The target is 2-amino-4-hydroxy-6-hydroxymethyldihydropteridine pyrophosphokinase, a bacterial enzyme of folate synthesis. The site lies along a helix and its neighbouring loops, where a hydrophobic patch sits between acidic residues and a group of lysines and arginines.

Target sequence: MTLVYVALGGNIGDRMANLKAAIAALAPEVTVLERSPVYETDPKYVTDQPRFLNMVLSAETDLGAPALLVVLKSIEKKLGRGPGERNGPRPIDLDIVFFGDEVIDLPDLTVPHPRLAERAFVLRPLADIASARMHPVTGLGVGEMLDALEDDGGLISFQT

The starting design, a helical minibinder of 63 residues: MTDEERRRLVEAYLRNARKYLDQGNLNVADGYFDEAWDYRGGDPDFERRAEELEREIAEARAQ

Predicted structure:
């Protein structure tokens, strides 16, 4: 079993329903342990596009990272589709934030993301459930990375 | 990406889809089927093989 962290984001349709459906679709291969609060982009900071809801979860899995990635991609493609449809809107994004303490650099998967330390919409919810967890390359804690941000992304809590 | 590299990727995706199907990891098998489908490049052989996997995955879910 590997402890993993997954970031979820969506800005289309019923955003909370989409987050909940994506989480439910992780079973049985991915067992959710903790969920962060949900955050929304502050309307003062985004004026020309729908606002995202963002959250992070922790989970356990026996999957390797490439297999986890294809599961997450499949959820993204299938969410909001009717039965038997192959194409449709993609109202949710799922990304691997951490895969244990591994550093992964494959053609279609870089973990942790090279710009993780710049992404308030990941770091803010991640810090709620994993503030002391360390970046496997830099050794910086998640809380330290969040505190170092010059721009906090204009995030506000969405549901307590 | 070259056509040769793409075809090698599709072969690997189809192989992994079958591997995980045989293990009963149906969400993983579906994920690899999706990748094989996306990269098939209109190749009718890849299309037939991917559709067979899709059917087999659906049958396994129904059990």
């Amino acid at each position: 079993m590997t402890l993993v962290y997954v970031a979820l984001g969506g800005n289309i349709g019923d955003r909370m329903a989409n987050l909940k459906a994506a989480i439910a679709a992780l079973a049985p291969e991915v067992t959710v342990l903790e969920r962060s609060p949900v955050y929304e982009t502050d309307p003062k900071y985004v004026t020309d596009q729908p606002r995202f809801l963002n959250m992070v979860l922790s989970a356990e899995t026996d999957l390797g990272a490439p297999a986890l990635l294809v599961v997450l991609k499949s959820i993204e493609k299938k969410l909001g589709r009717g039965p038997g449809e192959r194409n449709g809107p993609r109202p949710i994004d799922l990304d691997i934030v951490f895969f244990g303490d591994e550093v992964i650099d494959l053609p279609d998967l870089t973990v942790p993301h090279p710009r993780l330390a710049e992404r308030a919409f990941v770091l803010r919810p991640l810090a709620d459930i994993a503030s002391a967890r360390m970046h496997p390359v830099t050794g910086l804690g998640v809380g330290e990375m969040l505190d170092a941000l010059e721009d906090d992304g204009g995030l506000i809590s969405f549901q307590t | 990406m070259t056509d040769e590299e793409r075809r090698r990727l599709v072969e690997a995706y189809l192989r992994n889809a079958r591997k995980y199907l045989d293990q009963g990891n149906l969400n993983v098998a579906d994920g690899y089927f999706d990748e094989a489908w996306d990269y098939r490049g209109g190749d009718p052989d890849f299309e037939r093989r991917a559709e067979e996997l899709e059917r087999e995955i659906a049958e396994a879910r129904a059990q």

All structures and outcomes here are computed, not measured, and real binding may differ.

At the start, the binder meets the site mainly through its second helix. Its residues 25 to 28 gather around target Glu29, its Val28 and Tyr32 cover the hydrophobic patch, and several of its acidic side chains face the target's basic ones. Each variant changes the working design, meaning the best binder so far, and is compared with it.

## Variant 1: Asp30Glu

Swap in Asp30Glu and the design ends up a stronger predicted binder. The aspartate, on the second helix, already forms a salt bridge with target Lys78. Glutamate, one methylene longer, keeps the bridge and also rests against the lysine, while binder Asp34 gains a salt bridge with target Arg81. The extra reach may allow a better fit. Glu30 enters the working design.

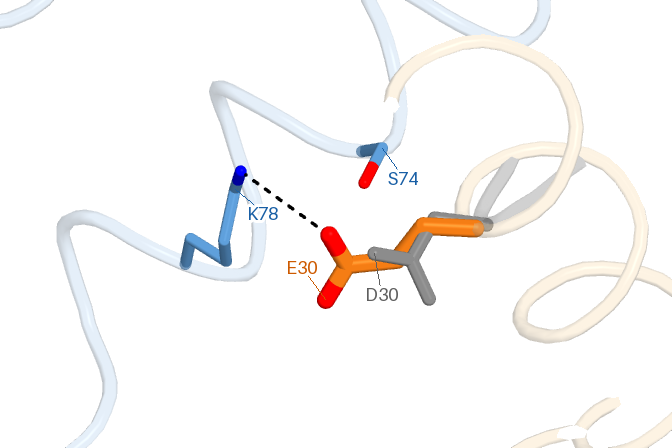
Asp30Glu beside target Ser74 and Lys78, with the old side chain in gray, the new one in orange and target residues in blue. These views use one predicted model apiece and draw its polar contacts as dashes; the text counts only contacts that most of the models share.

## Variant 2: Glu51Ile

What Glu51Ile does is leave predicted binding about as it was. The glutamate, on the third helix, only grazes target Arg86, and isoleucine makes no lasting contact, so there seems to be little to lose. The working design keeps Glu51.

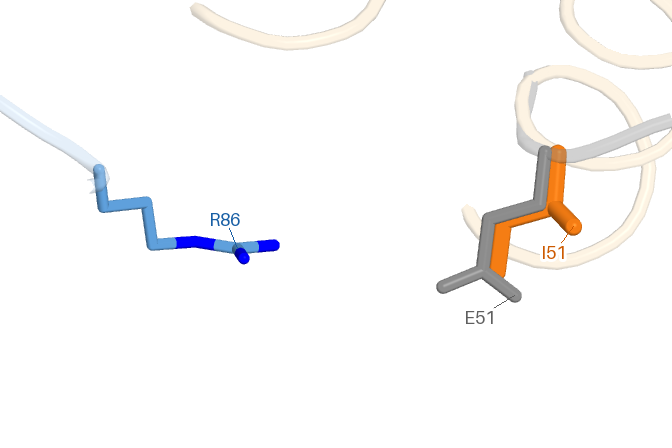
Glu51Ile near target Arg86.

## Variant 3: Asn25Lys

Carrying Asn25Lys, the design is expected to bind more strongly. Both residues lie against target Glu29 from the loop before the binder's second helix. The contact is of the same kind, but lysine brings a positive charge that plausibly suits this acidic corner, and in later models of the working design it pairs with target Asp62. Lys25 is carried forward.

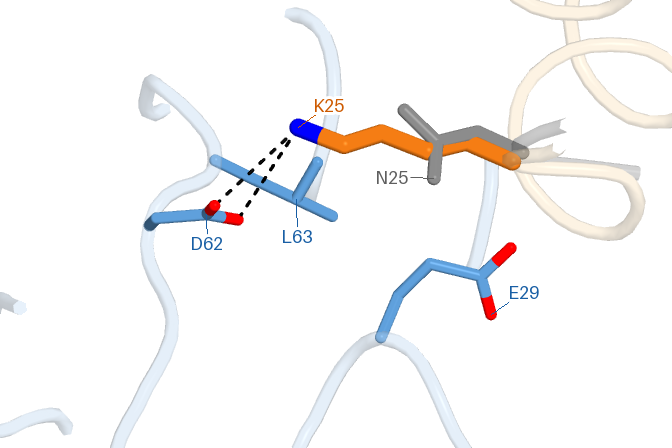
Asn25Lys with target Glu29, Asp62 and Leu63.

## Variant 4: Glu51Tyr

Swap in Glu51Tyr and predicted binding ends up weaker. Tyrosine gives up the faint contact with target Arg86. Binder Trp37 and Glu54 also let go of that arginine, and binder Asp34 loses its bridge to target Arg81. The bulky ring may unsettle this end of the interface indirectly, and it is not kept.

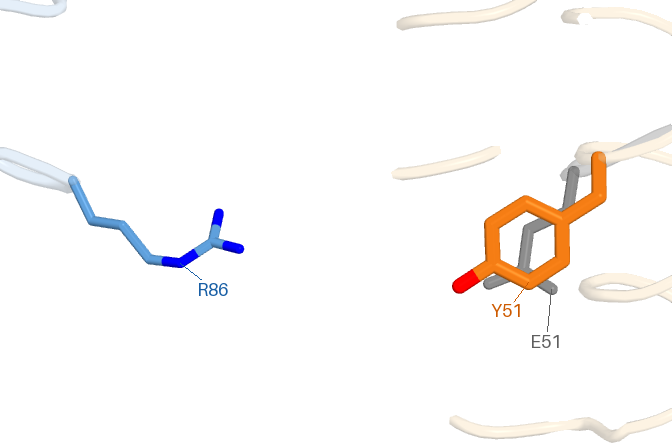
Glu51Tyr near target Arg86.

## Variant 5: Asn27Phe

What Asn27Phe does is sharply reduce predicted binding. Early in the second helix, the asparagine hydrogen bonds to target Glu29 and to the backbone of target Ala25 and Ala27. A phenyl ring cannot make such bonds and lies instead against target Val71, Ser74, Ile75 and Lys78. Binder Leu26 also loses its backbone bond to target Glu29. New hydrogen bonds elsewhere apparently fail to replace this network, and Asn27 stays.

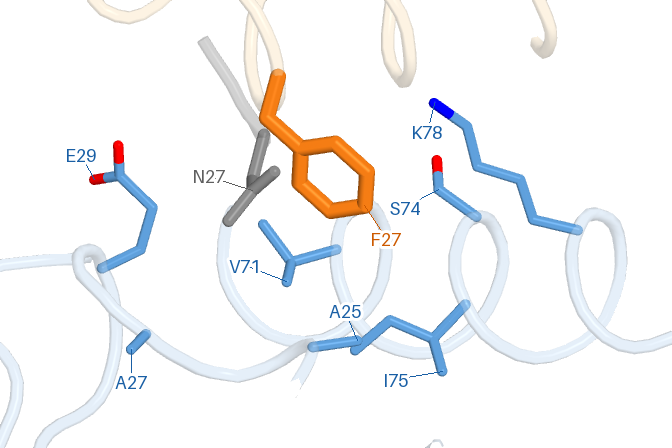
Asn27Phe among target Ala25, Ala27, Glu29, Val71, Ser74, Ile75 and Lys78.

## Variant 6: Val28Phe

Carrying Val28Phe, the binder is predicted to be far weaker than the working design. Valine nestles against target Glu29, Leu63 and Val71. With phenylalanine the binder cannot be placed reliably, so there are no new contacts to read. A likely explanation is that the space fits a small branched side chain but not a ring. Val28 stays.

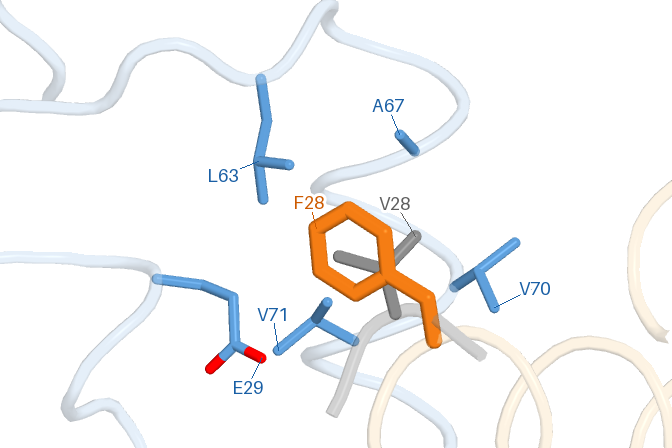
Val28Phe with target Glu29, Leu63, Ala67, Val70 and Val71.

## Variant 7: Glu51Arg

Swap in Glu51Arg and the binder is expected to bind much like the working design. The marginal contact with target Arg86 disappears and nothing replaces it. That even a charge reversal is tolerated suggests the charge here contributes little. The substitution is not adopted.

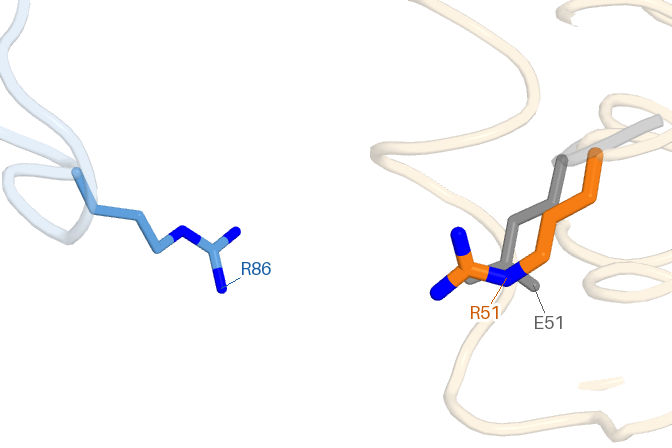
Glu51Arg near target Arg86.

## Variant 8: Asp34Glu + Glu52Gln

What Asp34Glu + Glu52Gln does is boost predicted binding. In the middle of the second helix, Glu34 keeps the aspartate's hydrogen bond to target Ser74 and salt bridge with target Arg81, while its packing shifts from target Lys77 to Ser74. Binder position 52, on the third helix, has no stable contact before or after. The longer acid is the likelier cause, but neither substitution is tested alone. Both are carried forward.

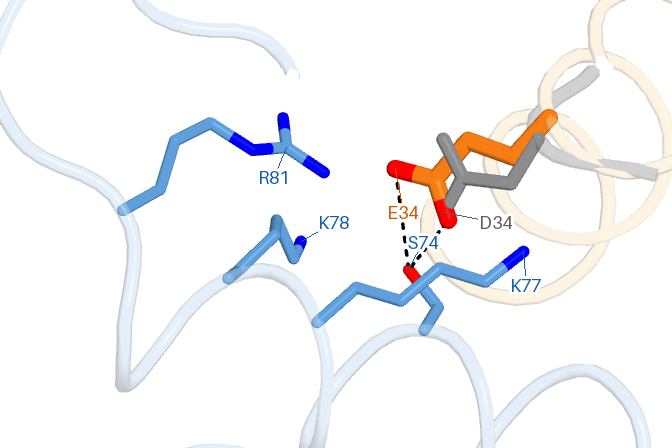
Asp34Glu with target Ser74, Lys77, Lys78 and Arg81.

## Variant 9: Tyr20Phe

Carrying Tyr20Phe, the binder is expected to be weaker. The tyrosine, on the first helix, only brushes target Leu63 and Ala67. Without its hydroxyl, the ring settles against Ala67, but binder Glu34 loses target Arg81, and binder Trp37 and Glu54 lose target Arg86. Closer packing in one place may cost fit in another. Tyr20 stays.

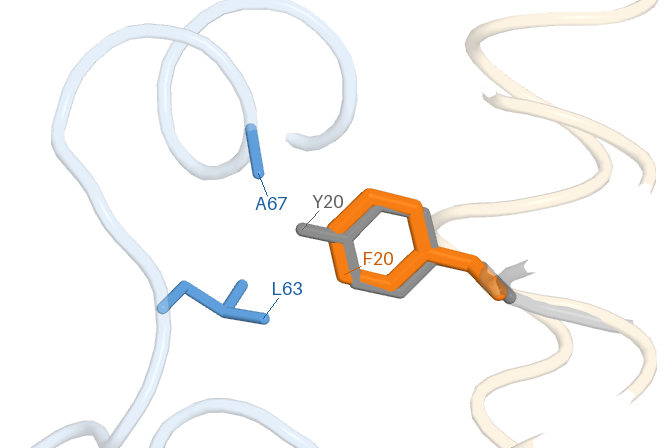
Tyr20Phe beside target Leu63 and Ala67.

## Variant 10: Arg61Phe

Swap in Arg61Phe and computed binding ends up weaker. The arginine, late in the third helix, sits near the like charge of target Lys78. Phenylalanine removes that apparent repulsion and makes no lasting contact of its own. The contacts do not explain the loss, and Arg61 is retained.

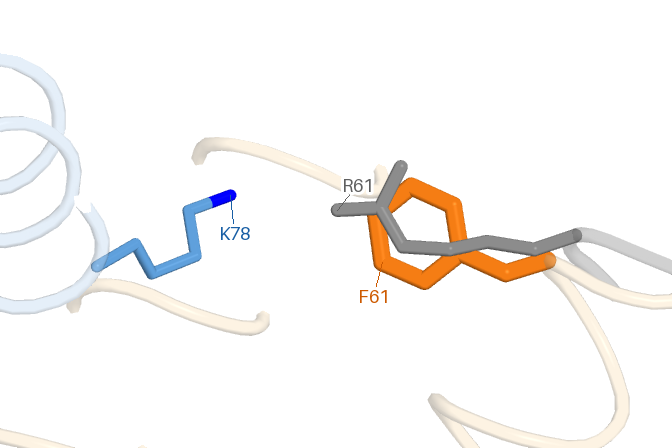
Arg61Phe near target Lys78.

## Variant 11: Tyr20Ile + Arg61Glu

What Tyr20Ile + Arg61Glu does is greatly reduce predicted binding. Isoleucine loses the light touch on target Leu63 and Ala67, and glutamate forms no bridge to target Lys78. The binder's N-terminal region picks up target Pro107 and Asp108, while its residues 25 to 27 lose contacts with target Glu29 and Ala27. This suggests a shifted binder, though the effect cannot be assigned to either substitution. Neither is kept.

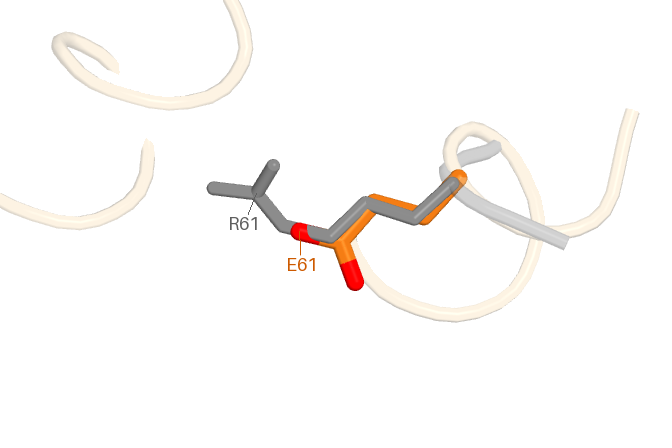
Arg61Glu, with the old binder laid onto the new pose and no target residue close enough to draw.

## Variant 12: Glu34Gln

Carrying Glu34Gln, the binder is predicted to be weaker than the working design. Glutamine has nearly the same shape but no charge. The salt bridge with target Arg81 becomes a hydrogen bond, and the contacts with target Ser74 vanish. Although binder Asn27 gains a bond to the backbone of target Ala25, the negative charge appears to matter more. Glu34 stays.

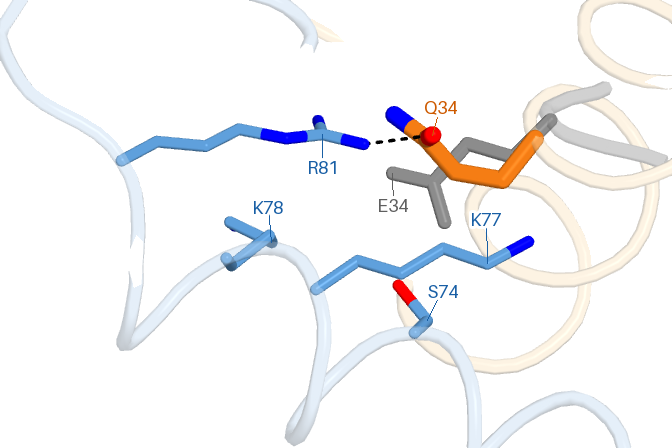
Glu34Gln with target Ser74, Lys77, Lys78 and Arg81.

## Variant 13: Ala12Ser

Swap in Ala12Ser and the design ends up a stronger predicted binder. The substitution adds a hydroxyl on the first helix, but neither residue holds a contact with the target, so the interface offers no explanation. Ser12 joins the working design.

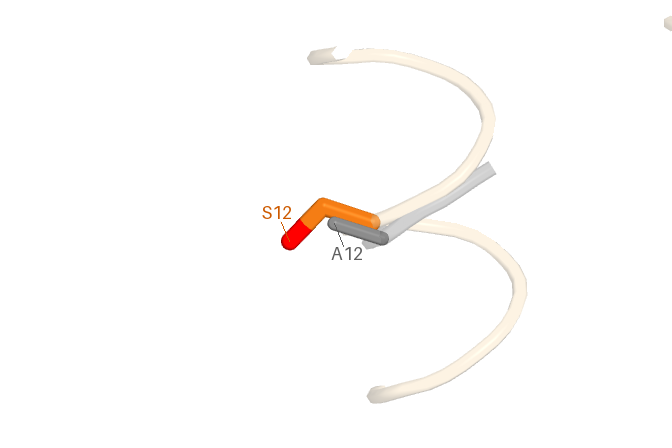
Ala12Ser, with no target residue close enough to draw.

## Variant 14: Glu35Asp

What Glu35Asp does is weaken predicted binding severely. The glutamate, on the second helix, forms a salt bridge with target Lys77. With aspartate the binder docks differently, and the residue pairs with the target's Arg35 instead. Since the charge is unchanged, the cause may be shorter reach or aspartate's poorer fit in a helix. Binder Glu35 stays.

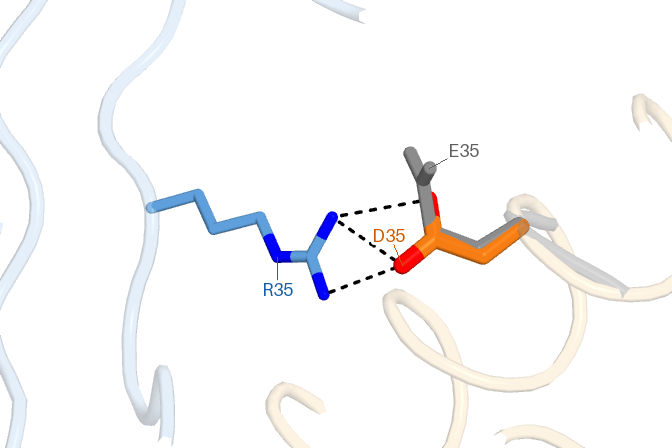
Glu35Asp with target Arg35, the old binder laid onto the new pose.

## Variant 15: Glu30Leu

Carrying Glu30Leu, the design is expected to bind more weakly. Leucine loses both the packing and the salt bridge with target Lys78 and merely skims target Ser74. Binder Trp37 and Glu54 also part from target Arg86. A hydrocarbon side chain probably suits these polar surroundings poorly, and it is not kept.

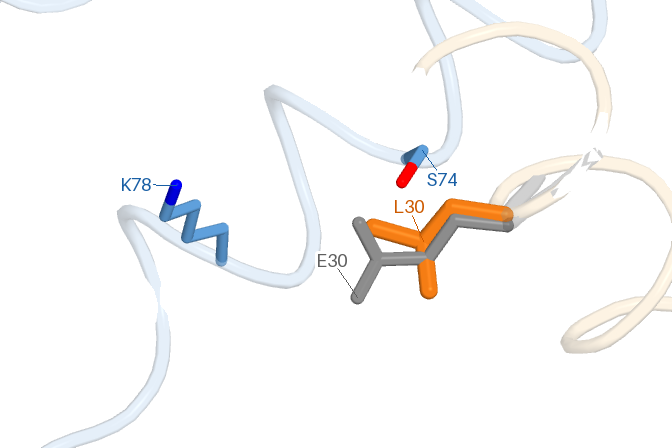
Glu30Leu beside target Ser74 and Lys78.

## Variant 16: Lys25Tyr + Val28Met

Swap in Lys25Tyr + Val28Met and predicted binding ends up far weaker. The pair removes the lysine that bridges to target Asp62 and the valine that fits against target Glu29, Leu63 and Val71. No reliable arrangement of the complex emerges. Lost charge, crowding or both could be responsible, and neither substitution is kept.

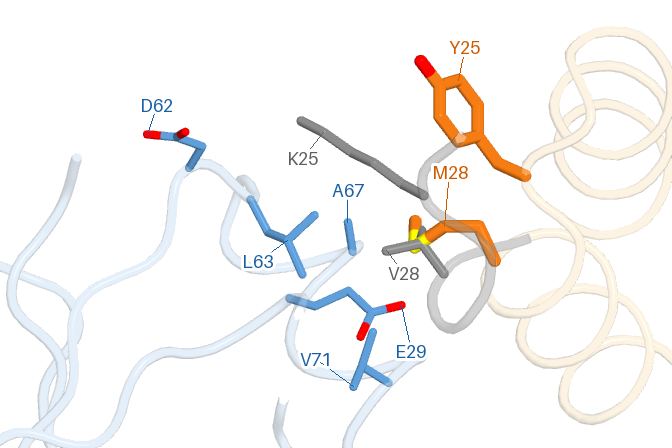
Lys25Tyr + Val28Met with target Glu29, Asp62, Leu63, Ala67 and Val71.

## Variant 17: Lys25His

What Lys25His does is sharply reduce computed binding. Lysine lies along target Glu29 and pairs with target Asp62, whereas histidine, shorter and mostly neutral, holds neither. Binder Asn27 also loses its backbone hydrogen bond to target Glu29. A long, positive side chain seems to help secure this loop, and Lys25 stays.

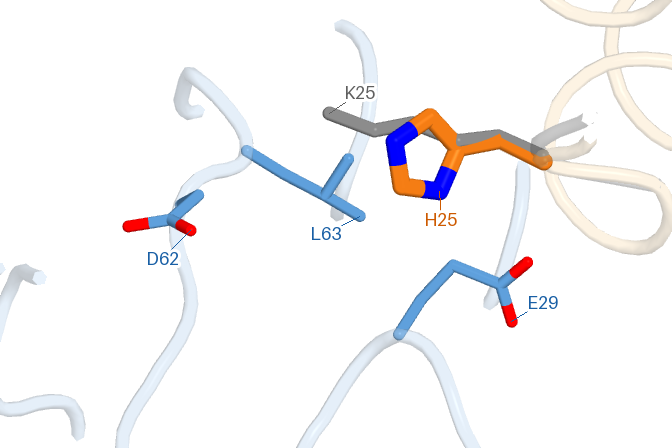
Lys25His with target Glu29, Asp62 and Leu63.

## Variant 18: Glu30Ser + Glu35Asp

Carrying Glu30Ser + Glu35Asp, the binder is predicted to be far weaker. Serine loses hold of target Lys78, and the aspartate again trades target Lys77 for target Arg35 in an altered pose. Glu35Asp does similar damage alone, so little can be inferred about the serine. Neither is adopted.

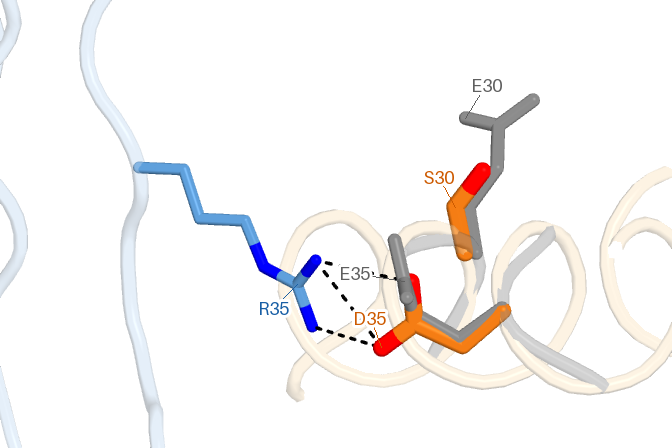
Glu30Ser + Glu35Asp with target Arg35, the old binder laid onto the new pose.

## Variant 19: Glu30Gln

Swap in Glu30Gln and predicted binding ends up about the same. Glutamine gives up the contacts with target Lys78 and only grazes target Ser74, while binder Trp37 and Glu54 lose target Arg86. Leucine loses the same contacts and fares worse, so those losses alone do not decide the outcome. Length and polarity may count for more than charge at this position. The working design keeps Glu30.

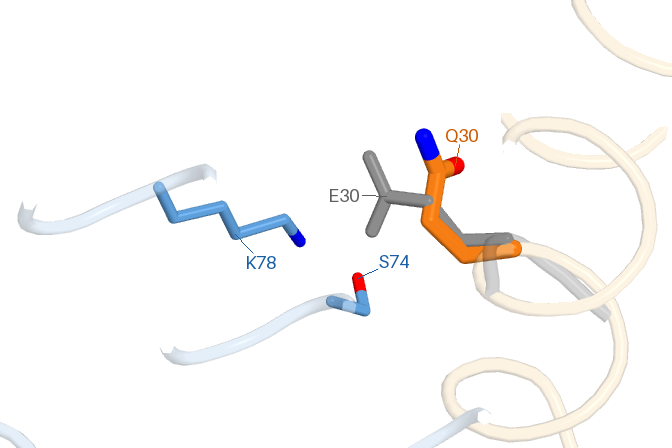
Glu30Gln beside target Ser74 and Lys78.

## The final design

The best design overall carries Ala12Ser + Asn25Lys + Asp30Glu + Asp34Glu + Glu52Gln. It is predicted to bind far better than the starting design, and its interface is modelled with confidence.

Final sequence: MTDEERRRLVESYLRNARKYLDQGKLNVAEGYFEEAWDYRGGDPDFERRAEQLEREIAEARAQ

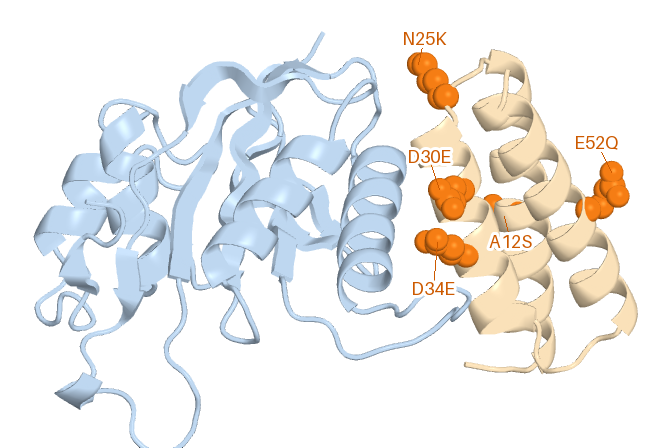
The whole final complex, with the target in pale blue, the binder in pale orange and side chains that differ from the start as orange spheres.

## What this target wants from a binder

At the acidic end of the site, the predictions favor lysine at binder position 25, reaching target Glu29 and Asp62, and asparagine at 27, hydrogen bonding to the target's loop alongside the backbone of binder Leu26. On the hydrophobic patch they favor a compact valine at binder position 28. Binder Tyr32 covers target Ala67 and Val70, though no variant tests it.

Along the basic stretch, they favor long polar side chains on the binder: glutamate at 35 for target Lys77, a negative charge at 34 for target Ser74 and Arg81, and glutamate or glutamine at 30. Binder Asp38 also pairs with target Lys77, and binder Trp37 and Glu54 meet target Arg86, although the Arg86 contacts can lapse without a predicted cost.

The predictions argue against phenylalanine at binder positions 27 and 28, histidine at 25, leucine at 30, glutamine at 34 and a shortened acid at 35. Away from the main contacts, they favor Ser12, Tyr20 and Arg61 in the binder for less clear reasons, and tolerate isoleucine or arginine at 51, but not tyrosine.